# Changing a minibinder against 2-hydroxychromene-2-carboxylate isomerase

The target was 2-hydroxychromene-2-carboxylate isomerase from Alphaproteobacteria.

Target sequence: MNPIEFWFDFSSGYAFFAAQEIDALSSRVGRAVLWRPYMLGTAYKVTGARGLSSTPLKRDYARRDWARIAEPRGLSFHLPPEHPRVALAATRAFYWIETQNPDAASGFAKRIFEGYFSEGLDTSSPEAVAAFALEFGCKPEDLLAGIMDPVIKARTTELAEDAVARGVFGSPFFLVDGEPFWGWDRMGMMEDWIGAAGCQPLFSSARLSRTMRRGWPS

Starting binder: GLTPKQRKKIEILKKVAAILKETHKEIIEDLKEMGVDPEEIEEIEANYTQSRKQTLLEIYKLL

Folding the sequences together gives this model.
């Protein structure tokens, strides 16, 4: 079975919440998760959109919505004063960690999310990001060099451009068997869709009919 | 005078400072090529400058 592709920008508040829930969803549906950080600006070049935190009115709504999501879940959620940070260093660090130990990659991404949204980590700072290298079995200087590695830079850019060419435009953004789901609030719908698809082709009219008449699983 | 441990720590911090200067310069160039907003680049540059000053302060404290 192909993994769920979890595309996200490290600066996305809704992606932080998705990151809290995606492993439990993975276990319930029996599908691995491919963690794919990318610079959301790559999609904005195509769509003409702006980030929520940079868009008047929407920025205030988003901050309120994130707070009311976090509070009942007991999540520590504190935006740094310079939100949103440009998370290029953290994104490249993820892909370098992935080359060194693929099994550590999701843990690294979670650590970056926790750092940024709970501890004030500057995800634009390569040295602040590299400070976590020992937790993941590598030296800080090697992670710094990895952030600047031409192969890592090229891979990071190519993955983002290929994702956008495949229709990825937001964060969090999920692809599973070619089906797109945009947003933290679509994770339940994605879960239902995967469950319906387990025995039938994704685009059969019978499967679509069942999905449309069925409510969310509890 | 400086102990052998202090001299080694200063040597390490000097290498770190040099690596950071090169890393910061290259990331700033990459962000410009990607079309990141100049105001965001200025903010990142200021943070990078502060980070390098902190590294130099660590070296000074060992002298």

Every structure and outcome here came from computational prediction, not from an assay.

## Design 1: I44V and Y48L

On the binder's second helix, Ile44 rested on the target's Val86, while Tyr48 touched its Ser124 and Pro126 and hydrogen-bonded to the Ser124 backbone. Checked in silico, I44V with Y48L looked like an upgrade, and this design became the template for further changes.

Val44 kept Val86 and added Ser124, and Leu48 lay against the target's Ser125. Smaller side chains may have let the helix settle closer, compensating for the lost hydrogen bond.

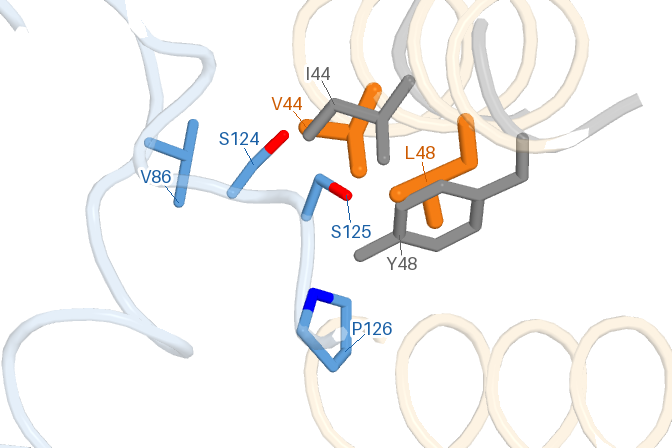
Y48L and I44V beside the target's Val86, Ser124, Ser125 and Pro126, with old side chains gray, new ones orange and target residues blue. Throughout, dashed lines are the polar contacts of just the one model drawn; the text follows the consensus of the predictions, so the two can differ.

## Design 2: R52K, E58L and I59L

Further along that helix, Arg52 grazed the target's Glu127, while Glu58 and Ile59 had no steady partners. For this binder, R52K, E58L and I59L together were predicted to help binding, and the design became the template.

Lys52 formed a backbone hydrogen bond with Glu127. Neither leucine made lasting contact, so the contacts explained the gain only in part.

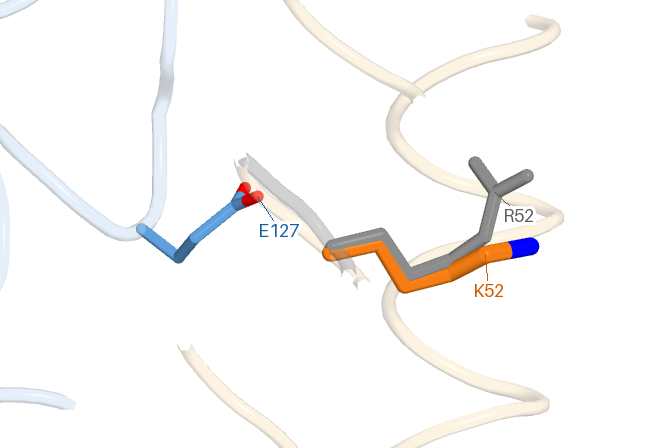
R52K beside the target's Glu127.

## Design 3: T23V and L62K

Thr23, on the binder's first helix, lay against the target's Pro126 and Met148; Leu62, ending the second, had no steady contact. Modelled with the target, the T23V and L62K variant seemed a stronger binder and took over as template.

Val23 additionally reached the target's Leu144, and swapping a hydroxyl for a methyl probably suited this nonpolar patch. Lys62 leaned on the target's Ala131 and Phe132, despite the like charge of nearby Arg111. The binder's Ile12 and Val16 also met the target's Pro140, extending the interface. Neither change could be credited alone.

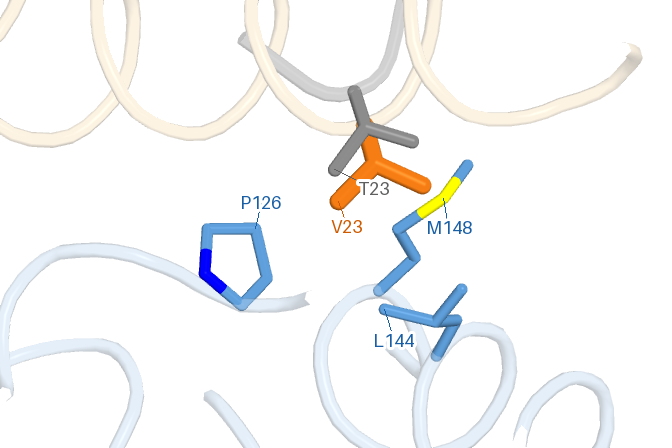
T23V beside the target's Pro126, Leu144 and Met148.

## Design 4: A18E, V23I and K62I

The binder's Ala18 had no steady partner, Val23 sat on the target's Pro126, Leu144 and Met148, and Lys62 on its Ala131 and Phe132. Grafting A18E, V23I and K62I onto the template loosened its predicted grip, so they were dropped.

Ile23 kept the same partners, but Glu18 and Ile62 held none. The binder shifted, and its Ile12 and Val16 left the target. Losing that end of the interface may have caused the decline.

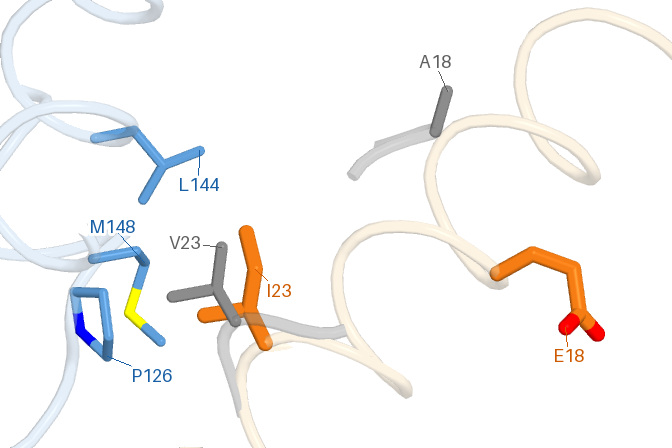
V23I and A18E, with the target's Pro126, Leu144 and Met148.

## Design 5: D30K and E43Q

Asp30, on the binder's first helix, formed salt bridges with the target's Arg92 and Lys153. Glu43, on the second, touched the target's like-charged Glu82. With D30K and E43Q included, the binder was expected to underperform the template, which stayed.

Lys30 touched the target's Leu88 and hydrogen-bonded to Thr157, while Gln43 remained on Glu82. Giving up the salt bridges probably cost more than removing the repulsion gained.

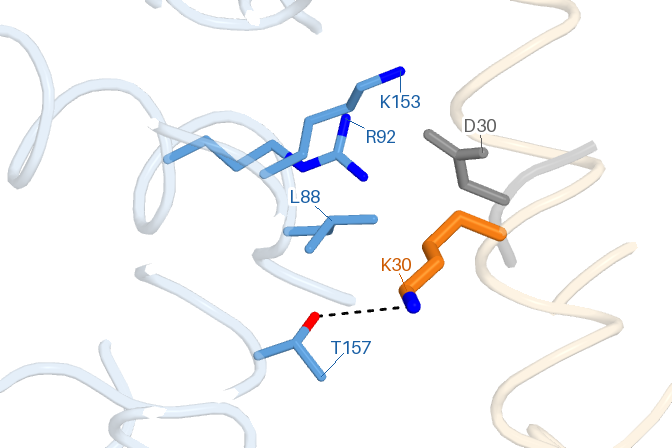
D30K among the target's Leu88, Arg92, Lys153 and Thr157.

## Design 6: V23F and T55K

The binder's Val23 occupied the target's Pro126, Leu144 and Met148 patch, and Thr55, on the second helix, touched its Glu127 and Ala128. In silico, V23F with T55K looked like a large downgrade and was discarded.

The binder adopted a different pose. Phe23 left Leu144 and reached the target's Leu88, Ala89, Arg92 and Ile147, while Lys55 made a salt bridge with Glu127. The ring may have been too bulky for the original arrangement.

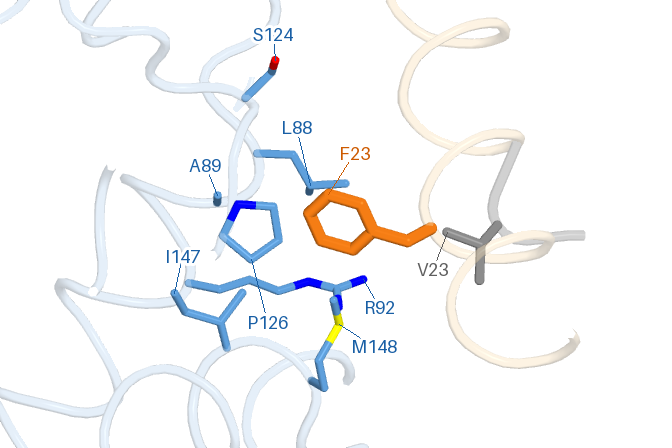
V23F near the target's Leu88, Arg92, Pro126, Ile147 and Met148, with the old binder laid onto the new pose.

## Design 7: K15H and L31Y

On the binder's first helix, Lys15 brushed the target's Glu141, and Leu31 nestled against its Val86 and Leu88. K15H with L31Y was predicted to hinder binding severely, and the template stood.

His15 touched Glu141, and Tyr31 kept both partners while hydrogen-bonding to the Val86 backbone. The binder's Val23 lost the target's Leu144, perhaps because tyrosine displaced the helix, but the contacts hardly explained so large a drop.

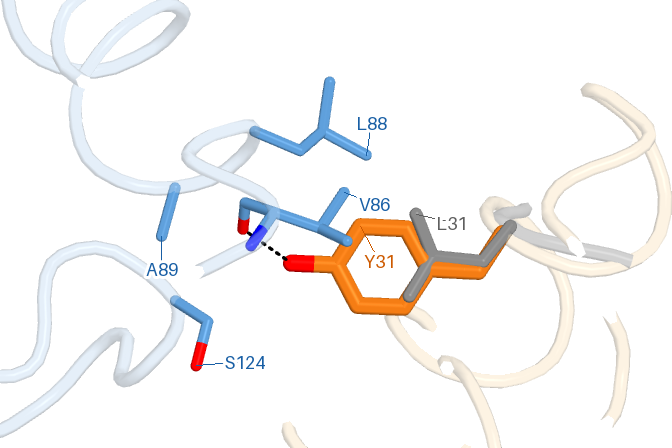
L31Y beside the target's Val86, Leu88, Ala89 and Ser124.

## Design 8: V23N, I27V and D30L

Along the binder's first helix, Val23 and Ile27 shared the target's Pro126, Ile27 also touched its Ile147, and Asp30 paired with its Arg92 and Lys153. The modelled V23N, I27V and D30L variant seemed a far weaker binder and was set aside.

No reliable placement emerged, so new contacts could not be read. Plausibly, asparagine was too polar for its patch, valine reduced packing, and leucine could not replace the salt bridges.

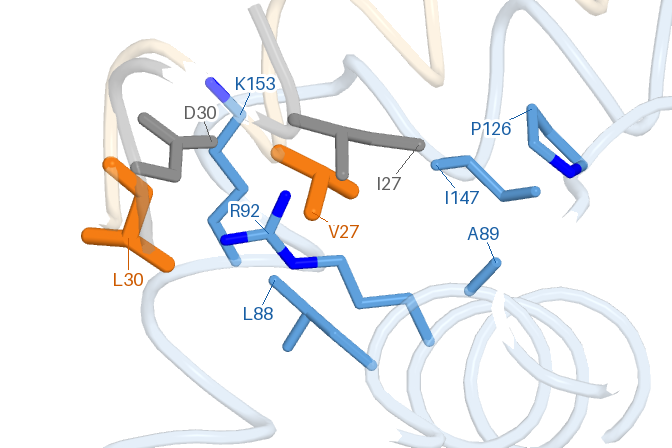
D30L and I27V near the target's Arg92, Pro126, Ile147 and Lys153, with the variant laid onto the template's pose.

## Design 9: D30E, E40N and L63Q

The binder's Asp30 bridged the target's Arg92 and Lys153, Glu40 lay on its Val86, and the terminal Leu63 on its Leu134. Adding D30E, E40N and L63Q greatly weakened the predicted grip, and none was kept.

The complex was again too uncertain to interpret. Glutamate preserved the charge at position 30, so its extra length, the other changes, or both could have been responsible.

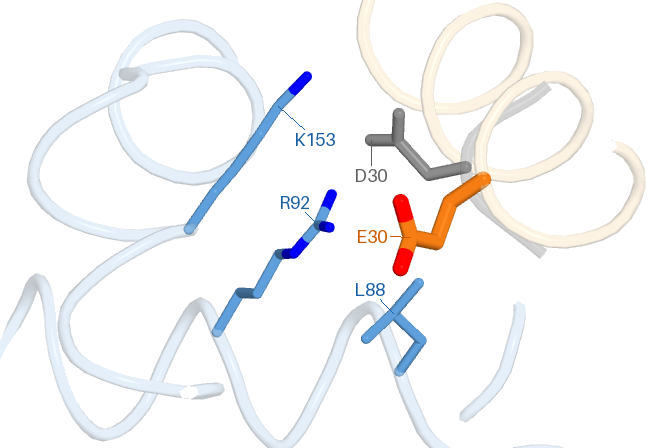
D30E near the target's Leu88, Arg92 and Lys153, with the variant laid onto the template's pose.

## Design 10: V16L and L48M

The binder's Val16 touched the target's Pro140 and Leu144, and Leu48 its Ser125. Carrying V16L and L48M, the binder was expected to fall far short of the template, which remained.

Leu16 traded Leu144 for the target's Glu141, and Met48 found no steady partner. The binder's Ile12 also lost Pro140. Both replacements were hydrophobic, which suggested that shape mattered too.

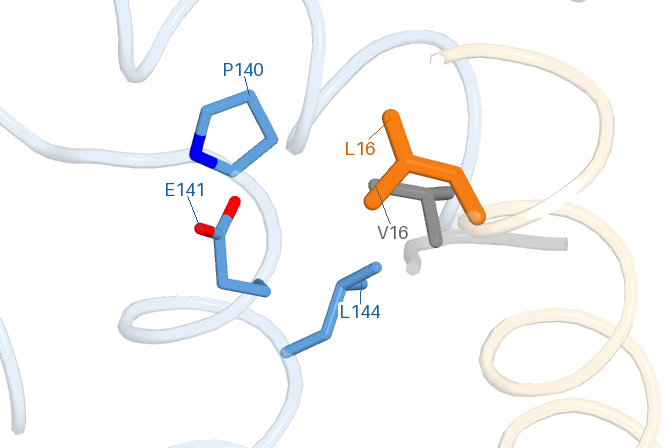
V16L beside the target's Pro140, Glu141 and Leu144.

## Design 11: K52R and L59F

In the template, Lys52 only skimmed the target's Glu127, while Leu59 now sat among its Ala131, Leu134 and Pro140. Checked computationally, K52R with L59F looked like a major downgrade and was dropped.

Arg52 stayed marginal. Phe59 added the target's Glu127 and Ala130 but lost Leu134, and the binder's Leu58 left Ala131. The ring may have crowded a site better suited to an aliphatic side chain.

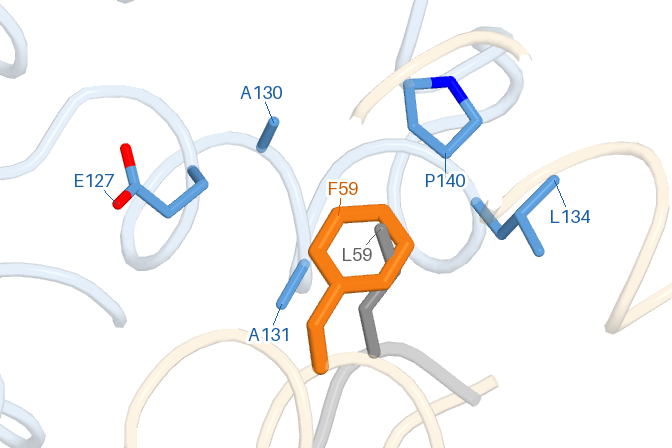
L59F among the target's Glu127, Ala130, Ala131, Leu134 and Pro140.

## Design 12: E26K, E40I and T55A

The binder's Glu26 touched the target's Met148 and formed a salt bridge with its Lys153. Glu40 lay on the target's Val86, and Thr55 on its Glu127 and Ala128. Together, E26K, E40I and T55A hindered predicted binding and were not retained.

Lys26 kept Met148 but put a positive charge beside Lys153, a likely penalty. Ile40 scarcely reached Val86, while Ala55 kept threonine's partners.

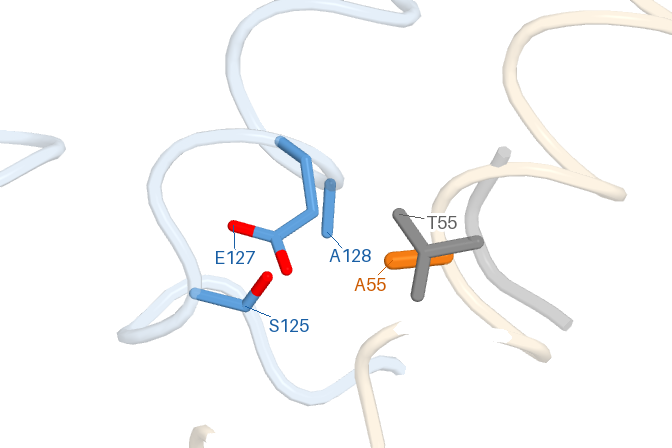
T55A beside the target's Ser125, Glu127 and Ala128.

## Design 13: T55A and K62L

The binder's Thr55 touched the target's Glu127 and Ala128, and Lys62 its Ala131 and Phe132, near Arg111. In the modelled complex, the T55A and K62L variant seemed a weaker binder, so the template stayed.

Both replacements kept their packing partners, and the like-charge pairing disappeared. As in design 12, the binder's Val44 lost the target's Ser124 and Leu59 lost Leu134. The shared T55A may have altered how the helix sat, though it was never tested alone.

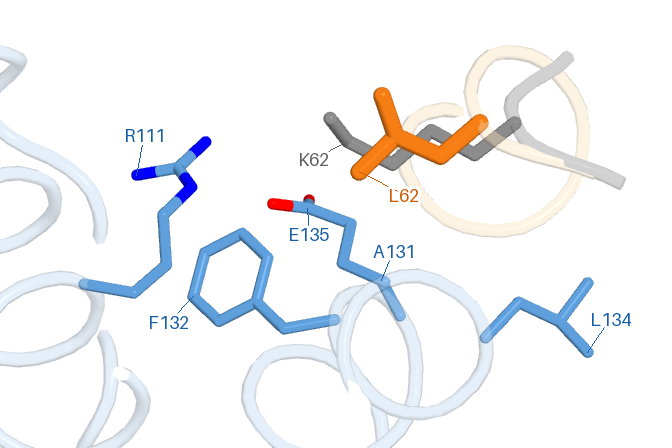
K62L among the target's Arg111, Ala131, Phe132, Leu134 and Glu135.

## Design 14: E22R and E26D

On the binder's first helix, Glu22 grazed the target's Met148, while Glu26 touched it and paired with Lys153. Grafting on E22R and E26D loosened the computed grip, and both were discarded.

Arg22 settled against Met148, and Asp26 added a salt bridge to the target's Arg92. These local gains did not explain the decline; the binder's Leu58 leaving the target's Ala131, and Leu59 leaving Leu134, may have mattered more.

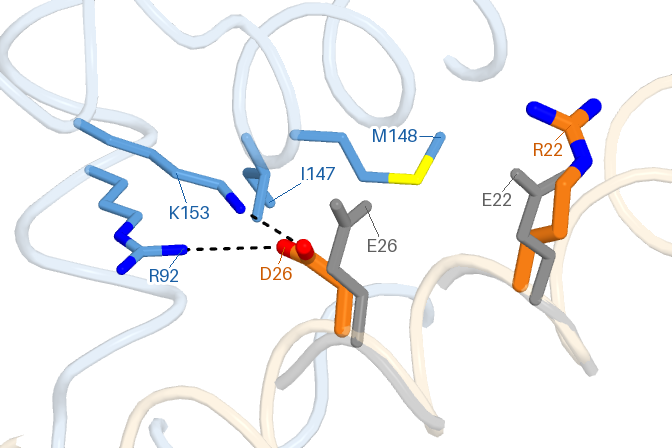
E26D and E22R near the target's Arg92, Ile147, Met148 and Lys153.

## Design 15: I19M, E45K and L59I

The binder's Ile19 touched the target's Leu144, Glu45 had no steady partner, and Leu59 met the target's Ala131, Leu134 and Pro140. With I19M, E45K and L59I, predicted binding tracked the template closely, and the template was kept.

Met19 added the target's Glu141 and Ala145, while Lys45 stayed free. Ile59 lost Leu134 and Pro140, but the binder's Leu63 picked up Pro140. Gains and losses may have balanced.

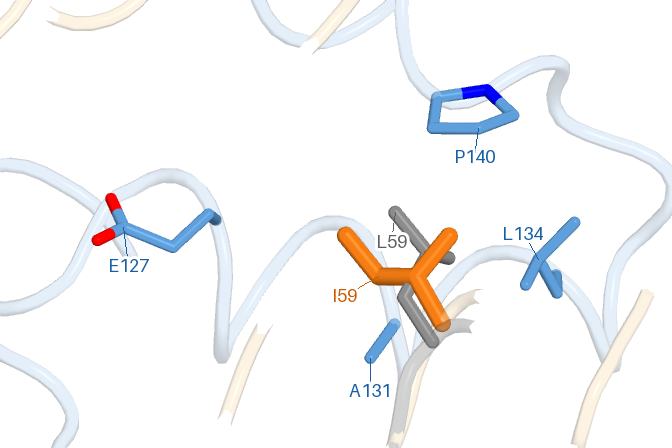
L59I among the target's Glu127, Ala131, Leu134 and Pro140.

## What the target wants from a binder

Design 3 was the best overall, carrying T23V, I44V, Y48L, R52K, E58L, I59L and L62K. It had a confidently modelled interface and was predicted to bind far better than the starting binder.

Final binder: GLTPKQRKKIEILKKVAAILKEVHKEIIEDLKEMGVDPEEIEEVEANLTQSKKQTLLLLYKKL

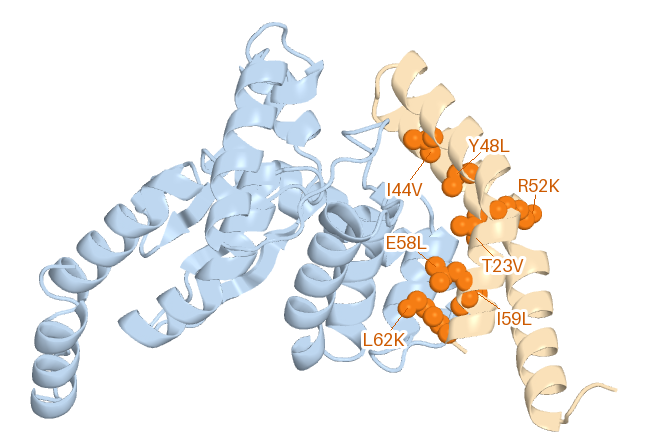
The final complex, with the target pale blue, the binder pale orange and side chains that differ from the start as orange spheres.

Because changes came in groups, preferences at single positions remained inferences. On the binder's first helix, the predictions favored aliphatic residues at 12, 16, 19, 20, 23 and 27, covering the target's Pro140, Leu144, Pro126, Ile147 and Met148, with valine at 16 and 23. The binder's Leu31 and Met34 covered the target's Leu88, and His24 hydrogen-bonded to its Glu127. Acidic Glu26 and Asp30 suited the target's Lys153 and Arg92.

On the second helix, the predictions favored compact Val44 and Leu48 against the target's Ser124 and Ser125, and Thr55 against its Glu127 and Ala128. Leu58, Leu59, Lys62 and the terminal Leu63 covered the target's surface around Ala131, Phe132 and Leu134.

The predictions argued against aromatic rings at binder positions 23, 31 and 59, polar residues at 23, positive charge at 26 and any tested replacement of Asp30. They favored side chains that kept both helices seated along their length over those that merely added a local contact.